Researcher: The surface our minibinder covers is a patchwork of helices, strands and loops on an IS110 family transposase from Methyloglobulus sp.

Target: MIMANKQLKNTIPEAKPTLFAGIDVDAEELILVIRKNGKPFDPQKFANTPADRARLARKLTKLPGIIVCLEATGVYHFDLALALHDAGVLLMVINPKASHNFAKVLMKNSKTDAVDADTLAEYAARMDFVAWTRPSDEKLALRSFA

Starting binder: QSPLDYMSPEAKEFNLAAWEALAYVEKFFKENGITDFKVQLKYGKAFFKKFGFDDEDVEALLILLA

The predicted pose of the binder on its target:
Amino acid sequence: MIMANKQLKNTIPEAKPTLFAGIDVDAEELILVIRKNGKPFDPQKFANTPADRARLARKLTKLPGIIVCLEATGVYHFDLALALHDAGVLLMVINPKASHNFAKVLMKNSKTDAVDADTLAEYAARMDFVAWTRPSDEKLALRSFA
Amino acid sequence: QSPLDYMSPEAKEFNLAAWEALAYVEKFFKENGITDFKVQLKYGKAFFKKFGFDDEDVEALLILLA
Repeated sequence: MIMANKQLKNTIPEAKPTLFAGIDVDAEELILVIRKNGKPFDPQKFANTPADRARLARKLTKLPGIIVCLEATGVYHFDLALALHDAGVLLMVINPKASHNFAKVLMKNSKTDAVDADTLAEYAARMDFVAWTRPSDEKLALRSFA
Repeated sequence: QSPLDYMSPEAKEFNLAAWEALAYVEKFFKENGITDFKVQLKYGKAFFKKFGFDDEDVEALLILLA
């Protein structure tokens, strides 16, 4: 059932991302919110463990064109960022000041993990994509001394 | 510049197949007046499988119908 392959070459659309995700990260939990065409889905919870980071990364690789946004929180986001990037997920990592200012632009007045994750998804949907640059293994070793 | 420029060839192929399947499914729903979400999910699962997606991919792709 490979009827689509010939048609794919003739009908490749001008791709515009329609799926966007934000993930709120803390030491123990990951909260995922996906937005499609401006509408958020219910939040999904994962553990911040190697197994669940891998499971989340696998889930995201199967969502066509999804762009994912994290906030750089120093320590807790980094293992997830590596897992997502190494799995091939389109990933942005923004600093807390950008995240905070964007939340104010959206007039968010709640600080729940789900609201924070949704804010990051909306950032991914509205801001230009800037791919997260994975540190080399050498630079990762240097960061562990700091 | 485009996010798609960061995709592997395999990821691009998967995405194009998913978009083609979605376009077919949405046209089918429109032409047949199918607006009930539970009915759309049932047909969407069947069509994604017919387009060659395995069960795990089909379950992930259902978000495209929401």

Modeller: Every structure and binding effect here is computed by a predictive model, not measured. Replacements are in the binder, and the residues they touch are the target's.

Researcher: The start has no reliable pose, so Phe14 and Val25 in its first helix have no defined contacts. True or false: the F14Y, V25T variant would outperform it.

Modeller: True, it is predicted to outperform it by far, and becomes the parent sequence. Tyr14 lies against target Lys62 and hydrogen-bonds to its backbone, while Thr25 has no lasting contact. The added hydroxyl plausibly anchors the helix, though the two replacements aren't separated.

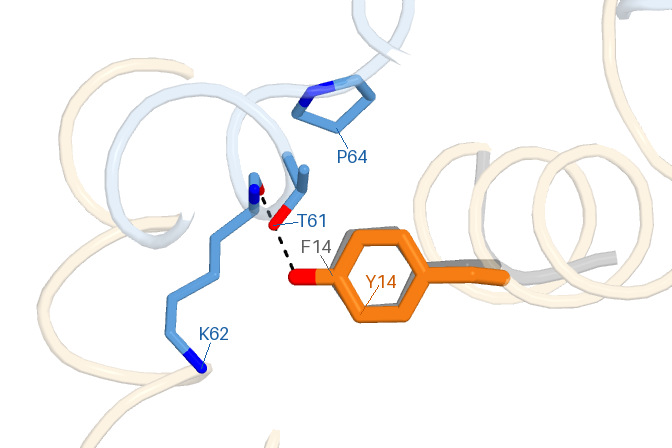
F14Y beside target Thr61, Lys62 and Pro64, with the old side chain gray, the new orange and target residues blue. Here and below, any dashes link polar atoms that lie close in one sampled model; the description keeps to bonds found in a majority of the models.

Researcher: Lys12, in the same helix, makes no consistent contact. Would K12S be an affinity-maturing change?

Modeller: No, it erodes predicted affinity. Ser12 makes none either, but the pose shifts and binder Asn15 loses its hydrogen bond to target Gly65's backbone. Serine's lower helix propensity may be responsible.

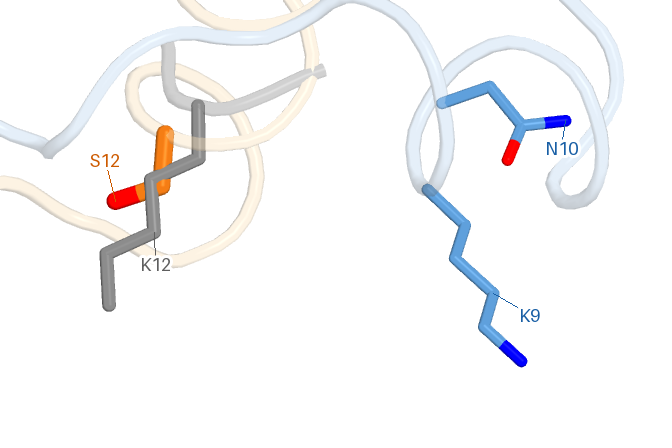
K12S with target Lys9 and Asn10.

Researcher: Tyr14 holds Lys62, while Leu64, in the third helix, sits against target Leu19 and Pro64 and bonds to Lys36 through its backbone. Does Y14H with L64M bring stronger binding?

Modeller: No, predicted binding weakens sharply, leaving no reliable pose. Histidine may fall short of Lys62's backbone, or methionine may fit poorly.

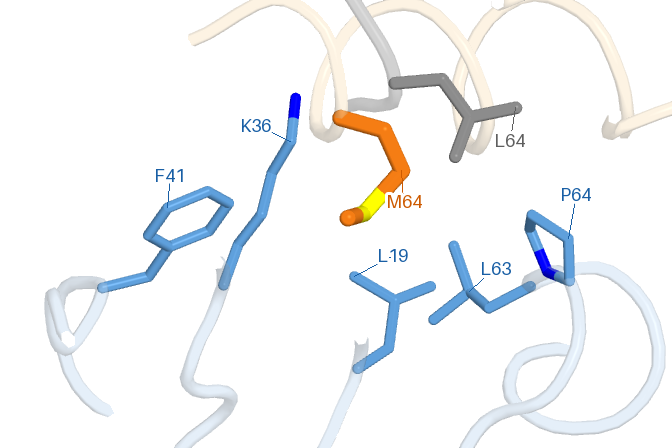
L64M with target Leu19, Lys36, Phe41, Leu63 and Pro64.

Researcher: Is binding preserved if Y14E alone replaces the tyrosine at Lys62?

Modeller: No, it's predicted to be greatly reduced, with no dependable pose. Glutamate complements lysine's charge but cannot donate a hydrogen bond to a backbone carbonyl, which probably matters more here.

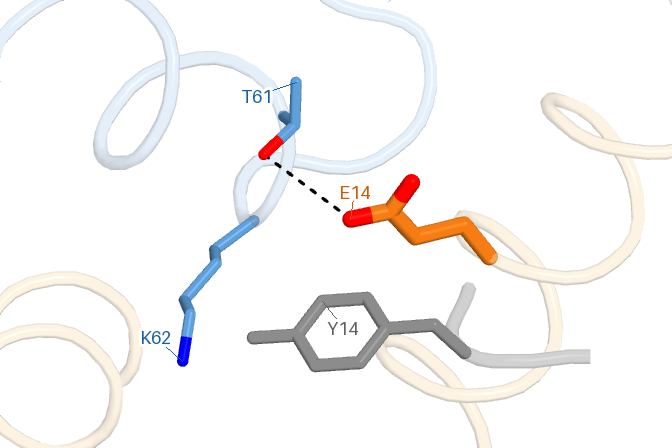
Y14E with target Thr61 and Lys62.

Researcher: Asp57, in the third helix, forms a salt bridge with Lys62. Would you keep D57S or drop it?

Modeller: Either way; predicted binding hardly shifts, so the parent sequence stays. Ser57 only grazes Lys62, and the binder repositions. New contacts, including a salt bridge from its Glu26 to target Lys36, may compensate.

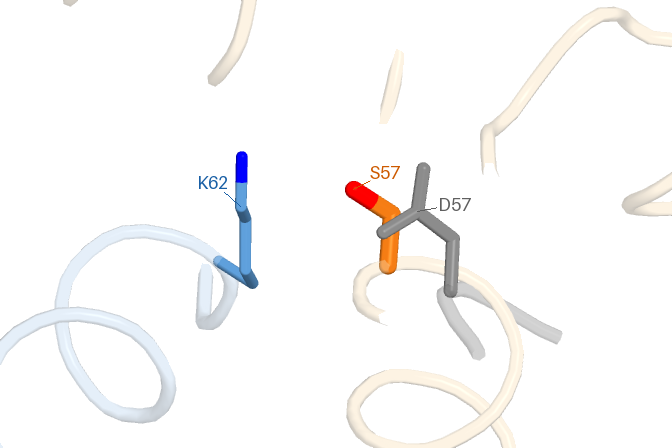
D57S with target Lys62.

Researcher: Trp19, in the first helix, rests on target Ile12, Pro13 and Pro64, and Leu61, in the third, also meets Pro64. True or false: W19Y with L61F would outperform the parent sequence.

Modeller: False, it is expected to underperform badly, and no reliable pose emerges. A smaller ring at 19 could lose coverage, or a bulkier residue at 61 could crowd Pro64.

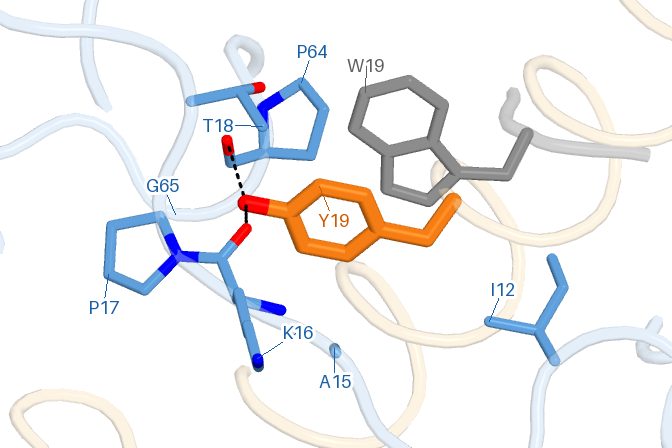
W19Y with target Ile12, Ala15, Lys16, Pro17, Thr18, Pro64 and Gly65.

Researcher: Leu65, in the third helix, just brushes Lys36. Would L65N mature affinity?

Modeller: No, predicted affinity collapses, along with confidence in the pose. So slight a contact doesn't explain that; perhaps leucine supports the binder's own fold.

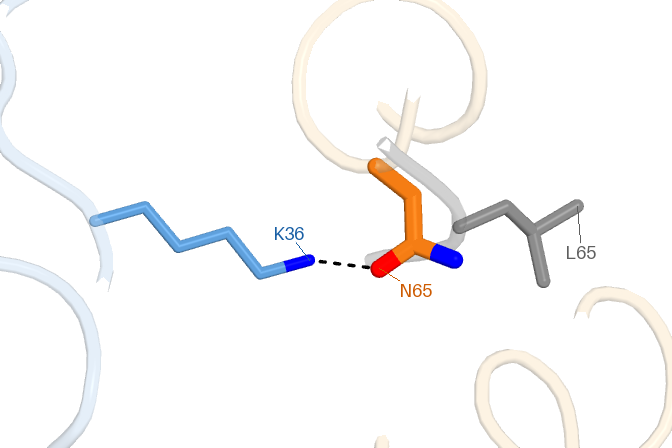
L65N with target Lys36.

Researcher: Pro3, in the opening loop, lies against target Ile67 and Phe129, and Tyr14 holds Lys62. Does P3Y with Y14R strengthen binding?

Modeller: No, modelled binding weakens. Tyr3 adds contacts with target Pro17 and Leu90 and a hydrogen bond to Ala15's backbone. Arg14 keeps the backbone bond but brings positive charge close to Lys62, and binder Asn15 loses its Gly65 bond. Repulsion is a plausible cause, though not isolated.

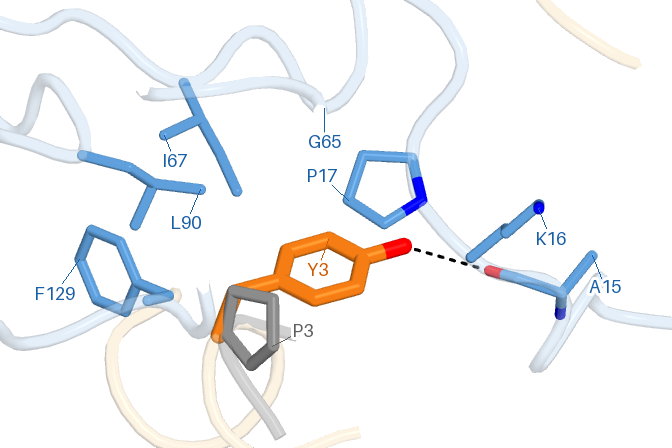
P3Y with target Ala15, Lys16, Pro17, Gly65, Ile67, Leu90 and Phe129.

Researcher: Tyr6, in that loop, covers target Phe129 and Ala131, and Asp57 pairs with Lys62. Is binding preserved with Y6V and D57E?

Modeller: No, it's predicted to be reduced. Val6 touches Leu90 and Phe129, Glu57 meets Lys62 without a salt bridge, and the pose moves. Since D57S also lost that bridge without harm, I suspect the missing aromatic ring.

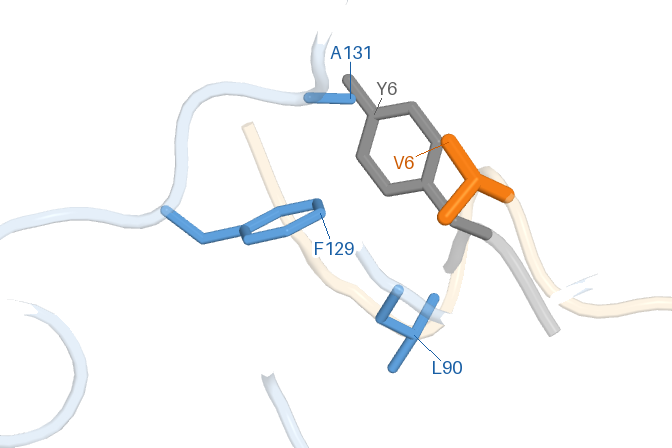
Y6V with target Leu90, Phe129 and Ala131.

Researcher: In the first helix, Ala11 has no stable contact, while Asn15 touches Pro64 and bonds to Gly65's backbone. Keep or drop A11Q with N15T?

Modeller: Keep it; predicted binding improves, making this the parent sequence. Gln11 reaches target Gly88 and hydrogen-bonds to its backbone. Thr15 stays on Pro64 without the Gly65 bond, and binder Trp19 trades Pro64 for Lys16 and Pro17. Glutamine's reach may help, but credit could belong to either replacement.

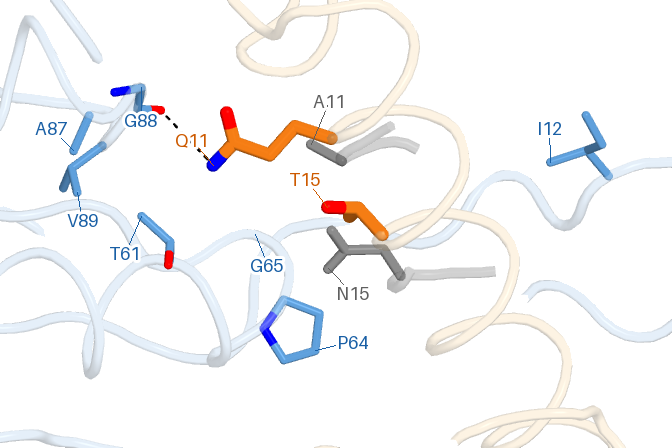
A11Q and N15T with target Ile12, Thr61, Pro64, Gly65, Ala87, Gly88 and Val89.

Researcher: Leu64 contacts target Leu19, Pro64 and Lys36. True or false: L64T would outperform the parent sequence.

Modeller: False, it is predicted to fall far behind. Thr64 keeps those partners, but binder Ile63 loses target Ile34. Smaller, polar and less suited to helices, threonine probably seats this end poorly.

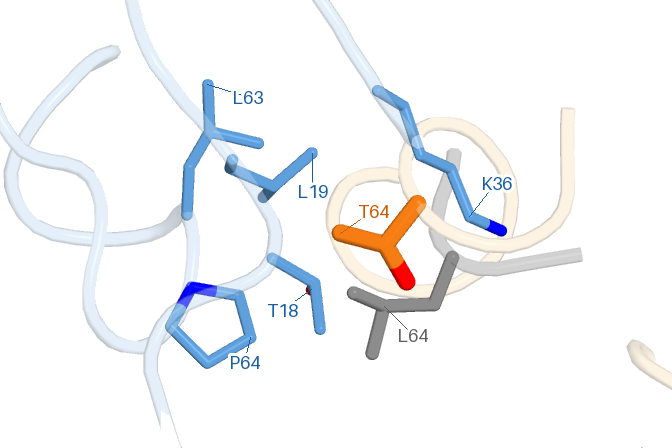
L64T with target Thr18, Leu19, Lys36, Leu63 and Pro64.

Researcher: Glu20, in the first helix, leans on target Lys9. Would E20G mature affinity?

Modeller: No, it erodes computed affinity. Gly20 only skims Leu8 and Ile12, and binder Ile63 and Ala66 lose target Ile34 and Phe41. Removing the side chain may loosen both helix and docking.

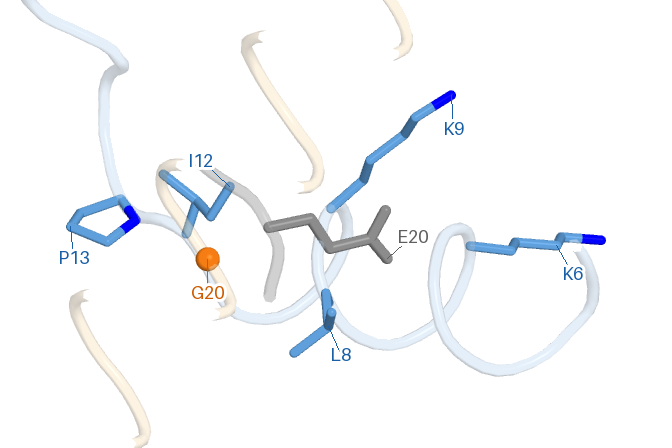
E20G with target Lys6, Leu8, Lys9, Ile12 and Pro13.

Researcher: Glu20 touches Lys9, and Phe51, in the second helix, grazes target Ile2. Does E20D with F51K bring stronger binding?

Modeller: No, predicted binding weakens greatly. Neither new residue holds a contact, the pose shifts, and Ile34 and Phe41 lose the same partners. Aspartate may be too short, or lysine may disturb the binder's core.

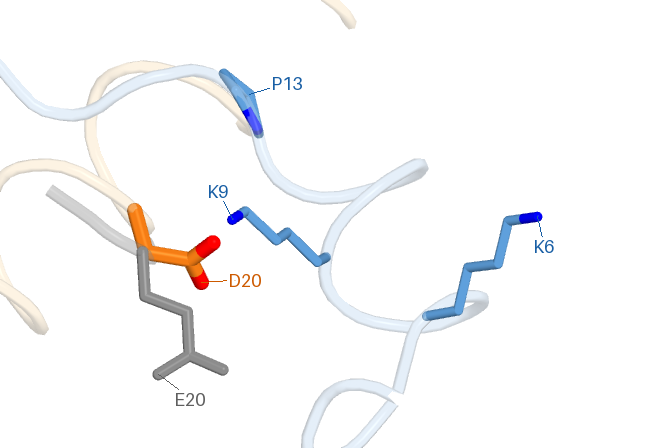
E20D with target Lys6, Lys9 and Pro13.

Researcher: Ala17, in the first helix, scarcely meets Ile2. Is binding preserved with A17K?

Modeller: Preserved and improved, in the prediction, so it becomes the parent sequence. Lys17 has no persistent target partner, so the contacts leave this gain unexplained.

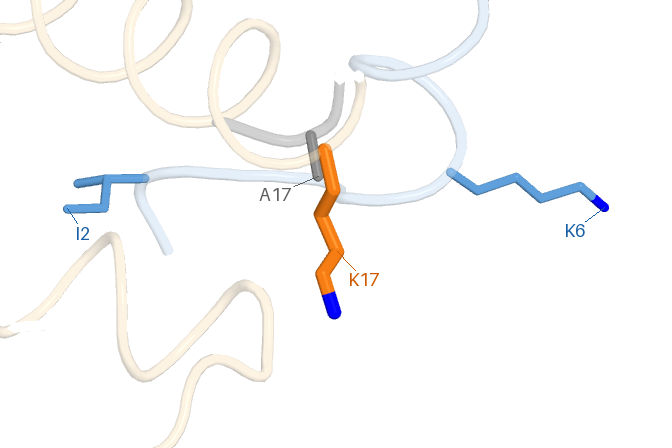
A17K with target Ile2 and Lys6.

Researcher: Glu20 now rests on target Leu8 and Ile12. Keep or drop E20G in this background?

Modeller: Drop it; predicted binding suffers heavily. Glycine makes only glancing contacts, Ile34 and Phe41 are released again, and binder Ala66 loses its backbone bond to Lys36. Glutamate's length and helix preference both seem useful.

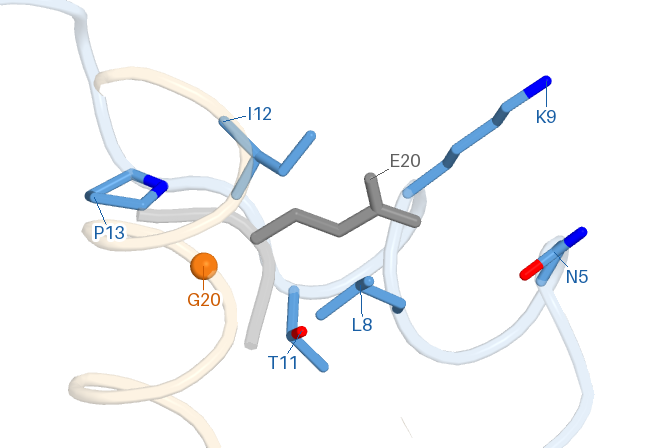
E20G with target Asn5, Leu8, Lys9, Thr11, Ile12 and Pro13.

Researcher: Ser8, in the loop before the first helix, has no regular partner. True or false: S8P would outperform the parent sequence.

Modeller: True, it is predicted to outperform it, and is carried forward. Pro8 settles against target Gly88, while binder Gln11 moves its hydrogen bond to Thr61's backbone. Proline probably stiffens the helix entrance while adding nonpolar contact.

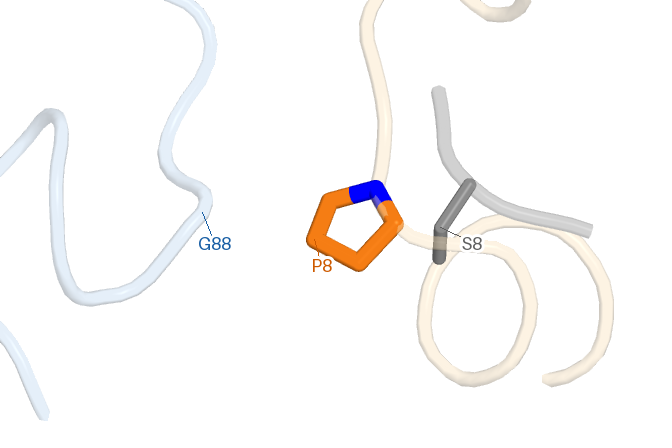
S8P with target Gly88.

Researcher: Glu20 touches Leu8, and Leu64 still meets Leu19, Pro64 and Lys36. Would E20G with L64T mature affinity?

Modeller: No, predicted affinity drops steeply. Thr64 retains its partners and Gly20 makes faint contacts, but binder Glu56, Ile63 and Ala66 stop resting on target Lys62, Ile34 and Phe41. Both replacements also hurt separately, probably for the same reasons.

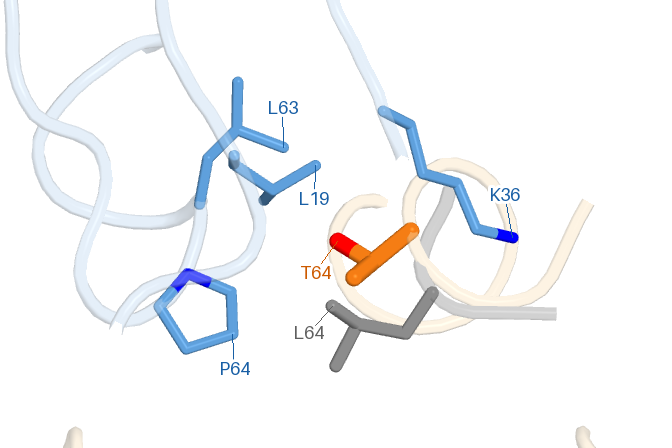
L64T with target Leu19, Lys36, Leu63 and Pro64.

Researcher: Which design is best overall?

Modeller: The one combining S8P, A11Q, F14Y, N15T, A17K and V25T. It is predicted to bind far better than the start, with a confidently modelled interface.

Final binder: QSPLDYMPPEQKEYTLKAWEALAYTEKFFKENGITDFKVQLKYGKAFFKKFGFDDEDVEALLILLA

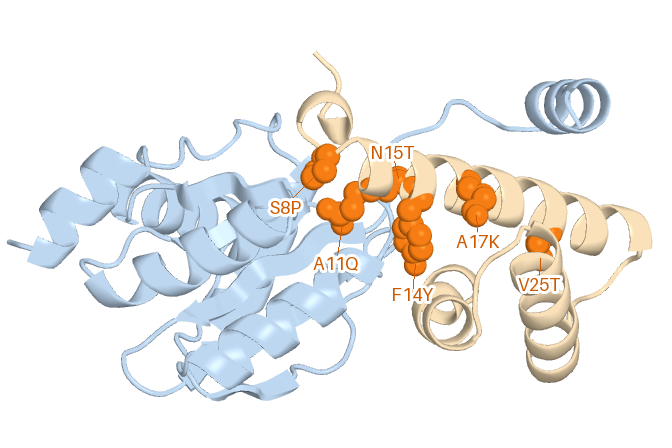
The whole final complex, with the target pale blue, the binder pale orange and side chains differing from the start as orange spheres.

Researcher: What does this target want from a binder?

Modeller: The predictions favor a long hydrogen-bond donor at binder position 14, with Tyr14 bonding to target Lys62's backbone. Acidic Glu56 and Asp57 pair with that lysine, though Asp57 appears dispensable. Gln11 and Thr15 supply polar groups for the backbones of target Thr61 and, in the final model, Gly65.

Nonpolar contact carries much of the rest. Binder Pro3, Tyr6, Met7 and Pro8 cover target Ile67, Phe129, Leu90 and Gly88, and the broad ring of binder Trp19 spans target Ala15 to Pro17. Binder Leu61, Ile63, Leu64 and Ala66 cover target Pro64, Ile34, Leu19 and Phe41.

The predictions argue against glutamate at 14, glycine at 20 and small polar residues at 64 or 65, and less conclusively against positive charge beside Lys62. They also favor lysine at binder positions 12 and 17, although neither holds a steady target contact.